Redesigning a nanobody against a DUF4258 domain, one step at a time

The target is a DUF4258 domain-containing protein from Brevundimonas sp., and the sequence shown may be one domain of it. DUF stands for "domain of unknown function". The binder is a nanobody, a single antibody domain that reaches its target mainly through three loops, CDR1 to CDR3. Both chains are numbered sequentially from their first residue.

Target sequence: MARGQGPWTPAQATQHINSCAKRDDLQLSWTHHATERMRERGLVMSDLLYLLKTGFVHDEAEASTREGFFKYRVEGTTPNSNRRAVRVVVIPDPKSSGMKLVTIMWRDER

Starting nanobody: QVQLQESGGGLVQAGGSLRLSCAASGSVKGIKYMGWYRQAPGKQREFVAISFRISTNYAGSVKGRFTISRDNAKNTVYLQMNSLEPEDTAVYYCNVGLRDGDYWGQGTQVTVSA

Co-folded model of the target and the binder:
């Protein structure tokens, strides 16, 4: 049964993103910007996957530049975050397990 | 328990090529991703490349020069490094992710001389 394209509520987004992150066929893409931001914060791929599997969306969706696709902010702590909360901005594909990672930051950054 | 064996490092002149390998053995069912990080003296460890299912990604500084590939039958990941520059000098670490966590190799030194 297909879900709507969004925007999803925070709870719906959390469920979709966590579910996709646990799948064996998960497809991820990410920008050079996201890669650089992970490096600056000492975060590695296992931190990203942990956050996607276990984190929460608290905020309402934001429009992306692509019609029918929305940005969500997933937040939580990760194995290498030293108990500091991390936020990742993702654009999930409502029809697959795919998602694009736009950027990553500490939650307490502006 | 997972064991990682890296190989292929060494000394090479600028403009040259090296191929790194990392073979995973032990409890290796369900490998999610295999990839490479590197660390130069006095710097933070940085992402180089990753093979995640059907997708790959590269650090911007190596894109177009490095190619990651995998042999899933052998649980082995490779990093073909072309057009090497002195700035590529570092210890290169294999990183392998499974369902319950990730594993790191002990590292292999790559030194690129002018």

The site on the target combines several surfaces. A21 and K22 lie in a helix, and the loop from R23 to L26 includes the acidic pair D24 and D25. The strand from Q27 to W30 runs on from that loop. Helical residues M45, S46, L49 and K53 add a greasy patch with a polar spot and a positive charge, while T35, R39 and V44 lie under the nanobody's framework.

No lab measurement backs what follows: the structures are modelled, and each effect is called from a structure prediction model's interface score. Each step is compared with the running best, which at first is the starting nanobody.

Step 1. Two changes come together: K to S at position 32 in CDR1, and D to N at position 102 in CDR3. K32 forms a salt bridge with the target's D24, and D102 hydrogen-bonds to the target's S46 and rests against it. The pair is far inferior by the score, so the running best stands. The model finds no reliable placement for the variant, leaving no new contacts to read. Both changes remove a charge, and losing the K32–D24 attraction may contribute, but the two effects can't be separated.

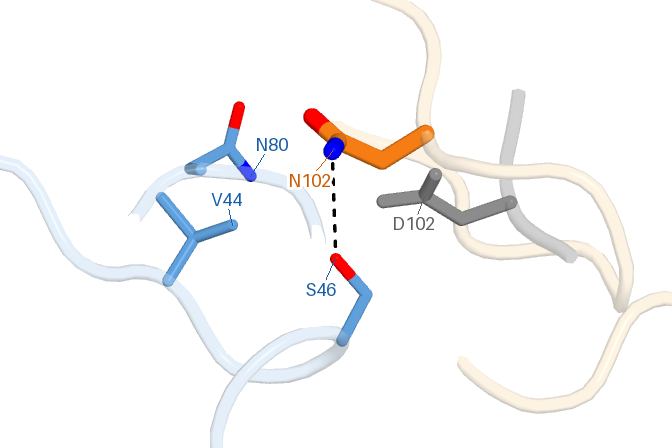
Close-up of D to N at position 102, old side chain gray and new one orange, with the target's V44, S46 and N80 in blue. These views use one predicted model apiece and draw its polar contacts as dashes; the text goes by what most predictions agree on, which may be fewer bonds.

Step 2. The change is I to T at position 54 in CDR2, where I54 lies against the target's Q27. Predicted binding is essentially unchanged, and the running best keeps its isoleucine. T54 only grazes Q27. Since Q27 is polar, a greasy isoleucine probably gains little there, so trimming it costs little.

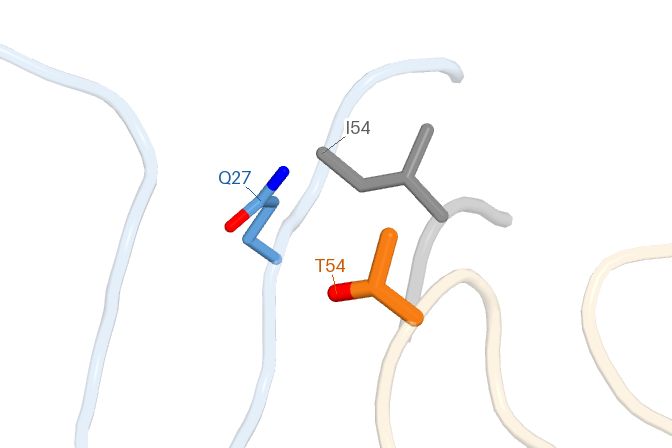
Close-up of I to T at position 54, with the target's Q27.

Step 3. Three changes are made: Y to R at position 33, S to F at position 55, and D to L at position 102. Y33 sits on the target's M45 and L49 and hydrogen-bonds to the backbone of S46. S55 hydrogen-bonds to the backbone of L28, and D102 holds S46. By the score the variant is far inferior, and none of it is kept. Again the model gives no trustworthy pose. A charged arginine is a likely mismatch for the greasy M45 and L49, though any of the three changes could be responsible.

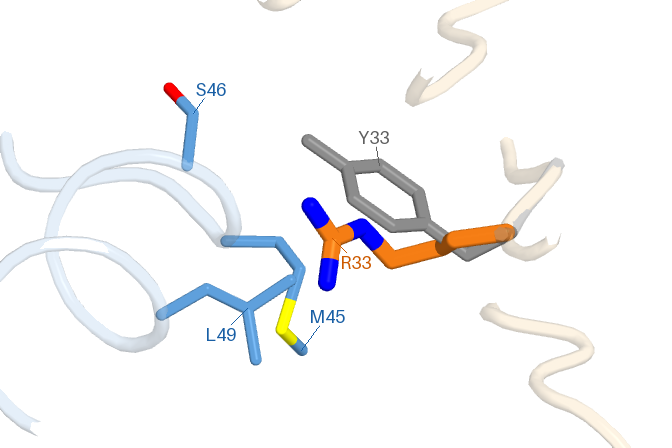
Close-up of Y to R at position 33, laid onto the earlier design's pose, with the target's M45, S46 and L49.

Step 4. Two CDR2 changes are paired: I to L at position 50 and F to Y at position 52. I50 touches the target's W30 and M45, while F52 nestles among L26, L28 and L49. Predicted binding is much weaker, and both original residues stay. No dependable pose emerges. Tyrosine's added hydroxyl may sit poorly among those nonpolar residues, but the isoleucine change is not tested separately.

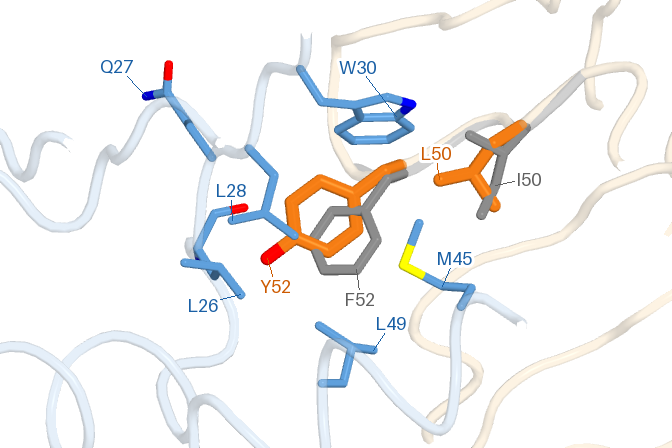
Close-up of I to L at position 50 and F to Y at position 52, laid onto the earlier design's pose, with the target's L26, Q27, L28, W30, M45 and L49.

Step 5. Three changes arrive at once: K to R at position 32, Y to F at position 33, and N to M at position 57. K32 pairs with the target's D24, Y33 covers M45 and L49 while bonding to S46's backbone, and N57 both touches W30 and hydrogen-bonds to its backbone. The trio is superior by the score and becomes the running best. R32 now hydrogen-bonds to the backbone of A21 and R23, despite sitting near the like-charged K53 of the target. F33 keeps its greasy contacts without the hydrogen bond, and M57 lies on S29 and W30. Methionine's larger nonpolar surface may suit W30, but the gain belongs to the set.

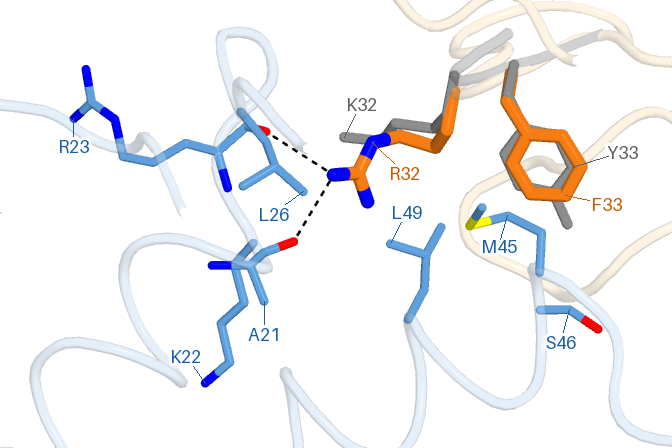
Close-up of K to R at position 32 and Y to F at position 33, with the target's A21, K22, R23, L26, M45, S46 and L49.

Step 6. The change is R to K at position 53 in CDR2. In the running best, R53 has only light contact with the target's D24 and D25. Predicted binding is stronger, and K53 is carried forward. The new lysine makes only a light contact with D24, while the binder's R99 gains a hydrogen bond to the backbone of K22. The positive charge is kept near an acidic pair, but the contacts at position 53 don't explain the improvement.

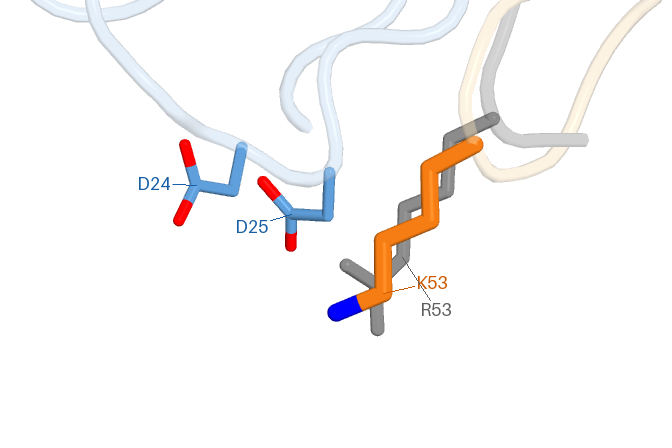
Close-up of R to K at position 53, with the target's D24 and D25.

Step 7. Here R becomes Y at position 32, where R32 hydrogen-bonds to the backbone of the target's A21 and R23. The result is far inferior by the score, and R32 stays. Y32 keeps a hydrogen bond to A21's backbone and adds contacts with L49 and the target's K53. Elsewhere, F52 leaves M45 and I54 leaves Q27. Tyrosine probably cannot replace arginine's capacity for several hydrogen bonds, even though it finds new surface to touch.

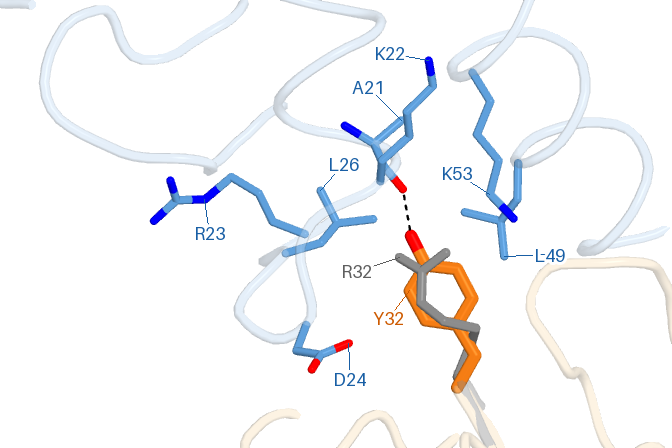
Close-up of R to Y at position 32, with the target's A21, K22, R23, D24, L26, L49 and K53.

Step 8. S becomes V at position 55 in CDR2. In the running best, S55 brushes the target's L26, Q27 and L28. Predicted binding drops sharply, so serine remains. V55 still grazes Q27 and L28. F52 picks up L26 but loses M45, the binder's K53 gains a hydrogen bond to D24's backbone, F47 loses W30, and I54 loses D25. Valine is bulkier than serine and has no hydroxyl, which may be why it fits poorly here.

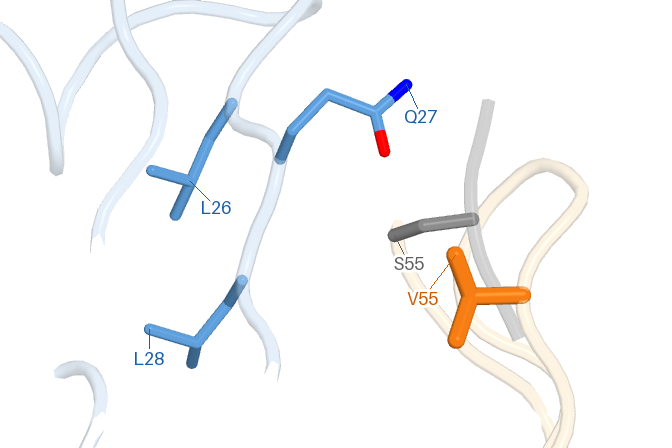
Close-up of S to V at position 55, with the target's L26, Q27 and L28.

Step 9. R becomes G at position 32, again replacing the arginine that bonds to the backbone of A21 and R23. By the score this is far inferior, and the running best is unchanged. G32 makes no lasting contact with the target. F52 shifts from M45 to L26, the binder's K53 touches R23, and S55 bonds to L26's backbone, while R99 loses its bond to K22. Glycine has no side chain to make arginine's hydrogen bonds, the likeliest reason for the drop.

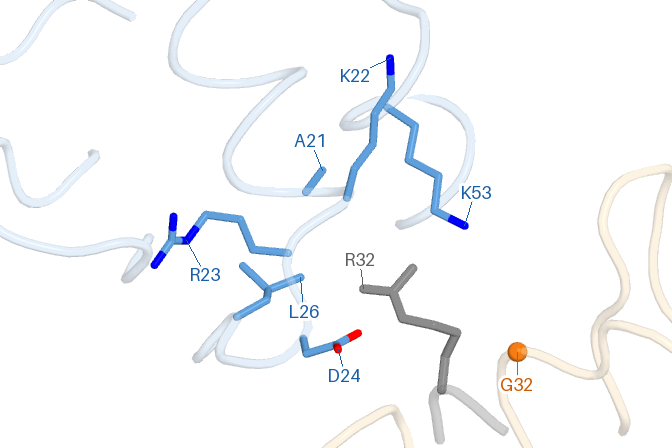
Close-up of R to G at position 32, with the target's A21, K22, R23, D24, L26 and K53.

Step 10. F to L at position 33 is combined with D to G at position 102. F33 covers the target's M45 and L49, and D102 hydrogen-bonds to S46. Predicted binding is far weaker, and neither change is adopted. The model offers no pose it can stand behind. Glycine cannot supply aspartate's side-chain hydrogen bond, a plausible loss, but the leucine may matter too.

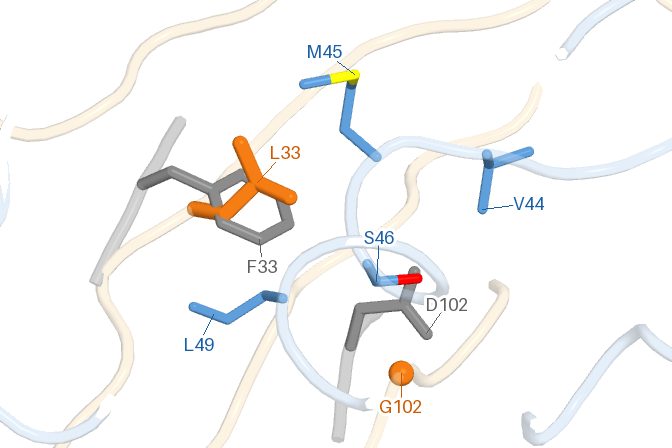
Close-up of F to L at position 33 and D to G at position 102, with the target's V44, M45, S46 and L49.

Step 11. Three changes are joined: R to Q at position 32, F to V at position 52, and M to V at position 57. R32 bonds to the backbone of A21 and R23, F52 touches L28, M45 and L49, and M57 spans L28, S29 and W30. The variant is far inferior by the score and is set aside. Q32 merely skims the target's K53, V52 keeps M45 and L49, and V57 keeps W30 alone. S55 gains contact with Q27 and hydrogen bonds to the backbone of L26 and L28, but R99 loses K22. All three replacements are smaller, so lost reach is a reasonable guess, with the blame undivided.

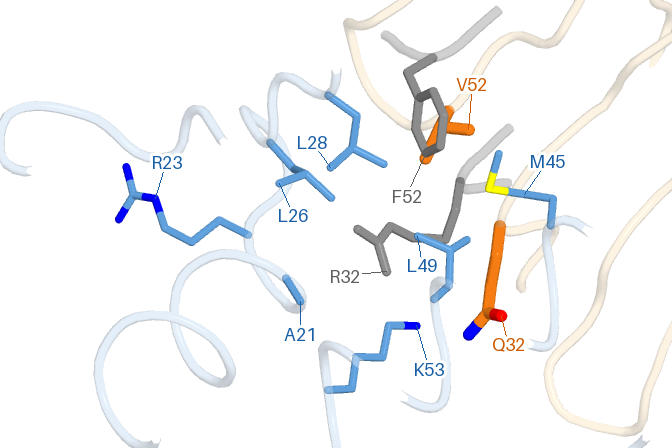
Close-up of R to Q at position 32 and F to V at position 52, with the target's A21, R23, L26, L28, M45, L49 and K53.

Step 12. F to L at position 52 is paired with I to A at position 54. F52 touches the target's L28, M45 and L49, and I54 lies on D25 and Q27. Predicted binding is stronger, and the pair joins the running best. L52 now sits on L26 and L28, A54 keeps D25, and S55 gains both Q27 and a hydrogen bond to L28's backbone. The smaller side chains may make room for S55's contacts, though the two changes share any credit.

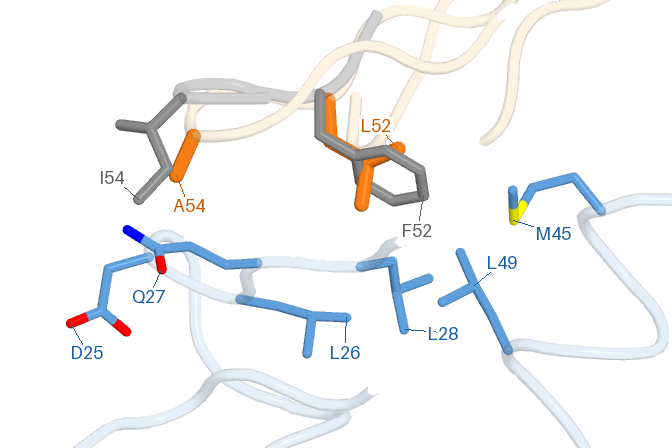
Close-up of F to L at position 52 and I to A at position 54, with the target's D25, L26, Q27, L28, M45 and L49.

Step 13. R becomes L at position 99 in CDR3, where R99 hydrogen-bonds to the backbone of the target's K22. The score hardly distinguishes the two designs, and arginine is retained. L99 lies against the target's K53 and hydrogen-bonds to it through its own backbone. R32 is no longer close to that lysine, and Q44 loses its contacts with R39. The new contacts may roughly offset the lost ones.

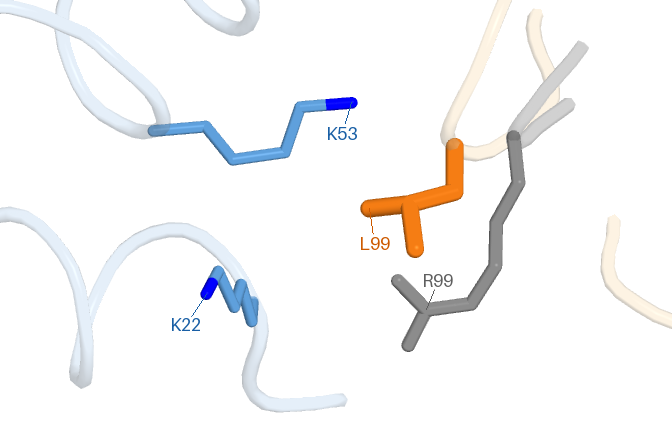
Close-up of R to L at position 99, with the target's K22 and K53.

Step 14. The change is K to R at position 53, where the binder's K53 now rests on the target's D24 and forms a salt bridge with it. Predicted binding is level with the running best, which keeps lysine. R53 still lies against D24, though the model no longer shows the salt bridge. Both side chains are positively charged, which probably explains why either is tolerated beside an acidic residue.

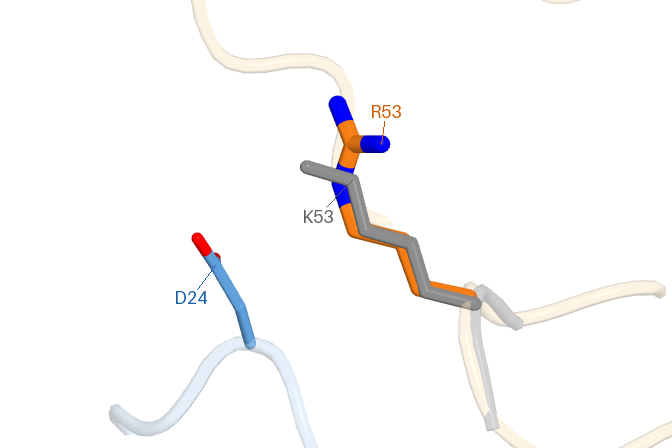
Close-up of K to R at position 53, with the target's D24.

Step 15. Three changes are combined: R to K at position 32, F to Y at position 33, and D to Q at position 102. R32 bonds to the backbone of A21 and R23, F33 covers M45, S46 and L49, and D102 holds S46. The combination is far inferior by the score, leaving the running best in place. K32 has only slight contact with A21 to D24. Y33 keeps its surface and adds a hydrogen bond to S46's backbone, and Q102 keeps both of aspartate's contacts. Lysine has fewer hydrogen-bonding groups than arginine, which may matter, but the aspartate's lost charge is also a candidate.

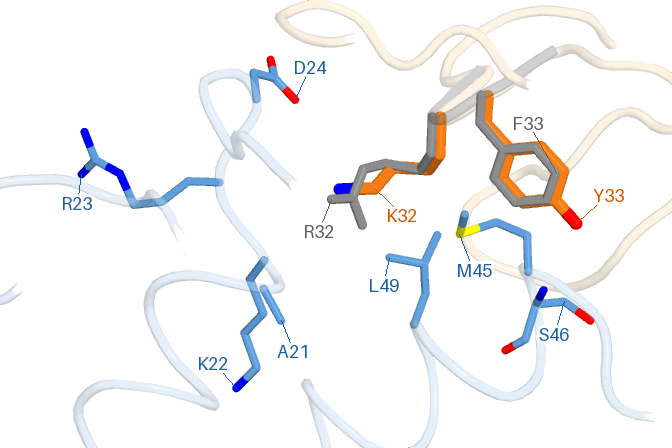
Close-up of R to K at position 32 and F to Y at position 33, with the target's A21, K22, R23, D24, M45, S46 and L49.

Step 16. R becomes K at position 99, again where R99 bonds to K22's backbone. Predicted binding is about equal, and the running best carries on unaltered. K99 just brushes the target's K53, and Q44 no longer rests against R39. A lysine facing a lysine offers no charge attraction, so the contacts don't show what makes up for the lost hydrogen bond.

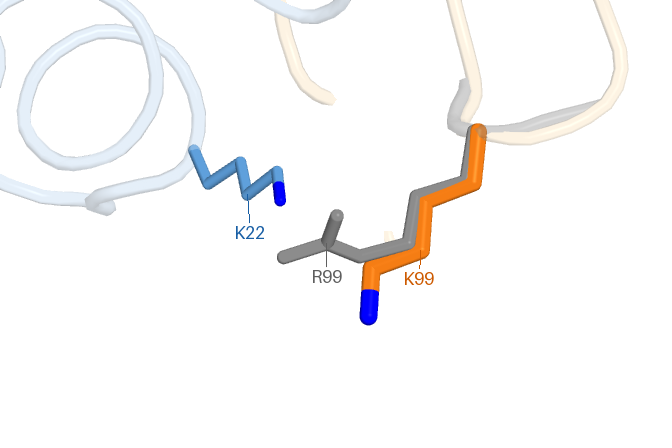
Close-up of R to K at position 99, with the target's K22.

Step 17. Three changes are tried: V to T at position 28, F to Y at position 33, and R to G at position 99. V28 has no steady contact with the target, F33 covers M45, S46 and L49, and R99 bonds to K22's backbone. By the score there is little to choose between the designs, and nothing is carried forward. T28 also stays clear of the target, Y33 adds a hydrogen bond to S46's backbone, and G99 bonds to the target's K53 through its own backbone. D102 gains N80, while R32 loses its bond to R23 and Q44 one to R39. Gains and losses may simply balance.

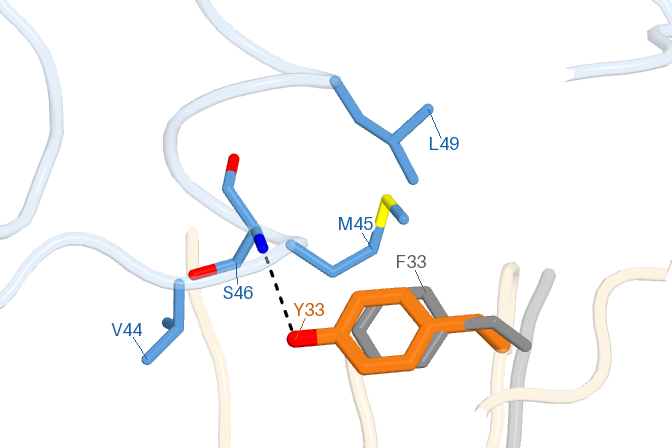
Close-up of F to Y at position 33, with the target's V44, M45, S46 and L49.

Step 18. The changes are A to R at position 54, M to F at position 57, and G to T at position 101. A54 rests on the target's D25, M57 spans L28, S29 and W30, and G101 has no steady contact. The trio is inferior by the score, and the running best holds. R54 stays on D25, F57 touches W30 and T35 but leaves L28 and S29, and T101 remains without contact. D100 gains Y50 and a salt bridge with the target's K53, but Q44 loses R39 and F47 loses W30. The stiffer phenylalanine may follow the strand less well than methionine, though no single change can be blamed.

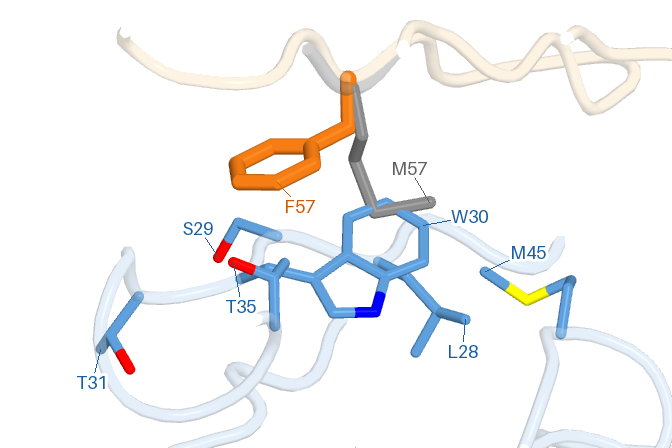
Close-up of M to F at position 57, with the target's L28, S29, W30, T31, T35 and M45.

The best design overall is the one from step 12. It differs from the start by R32, F33, L52, K53, A54 and M57, and its predicted binding is far stronger than the starting nanobody's.

Final nanobody: QVQLQESGGGLVQAGGSLRLSCAASGSVKGIRFMGWYRQAPGKQREFVAISLKASTMYAGSVKGRFTISRDNAKNTVYLQMNSLEPEDTAVYYCNVGLRDGDYWGQGTQVTVSA

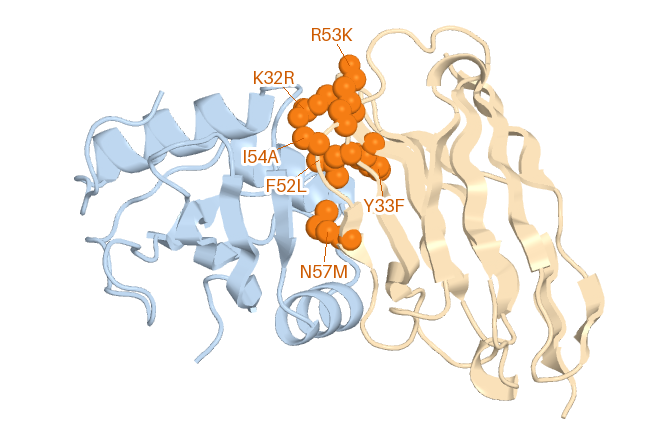
The whole final complex, target pale blue and binder pale orange, with the side chains that differ from the start as orange spheres.

What this target wants from a binder

The predictions favor arginine at position 32, reaching the backbone around A21 and R23. Tyrosine and glycine each do far worse there on their own, and serine, glutamine and lysine also fail, though in combinations. At position 33 they favor an aromatic side chain over M45 and L49: phenylalanine and tyrosine look interchangeable, while arginine and leucine appear only in failed sets.

Facing the strand, position 55 wants a small, polar serine; valine alone is costly. Position 52 wants a nonpolar side chain, with leucine the best seen alongside alanine at 54, and position 57 seems to suit a long, flexible methionine. Position 54 needs little bulk. Position 53 wants a positive charge near D24, with lysine at least as good as arginine.

Aspartate at 102, beside S46, is best kept: every set that replaces it fares far worse, although it is never changed alone. Isoleucine at 50 also merits caution, since its one replacement came in a failed pair. Position 99 is forgiving, and a better place to explore. Above all, avoid giving up arginine's hydrogen bonds at 32 or adding bulk at 55, and don't count contacts alone: several variants gain new ones and are still predicted to bind worse.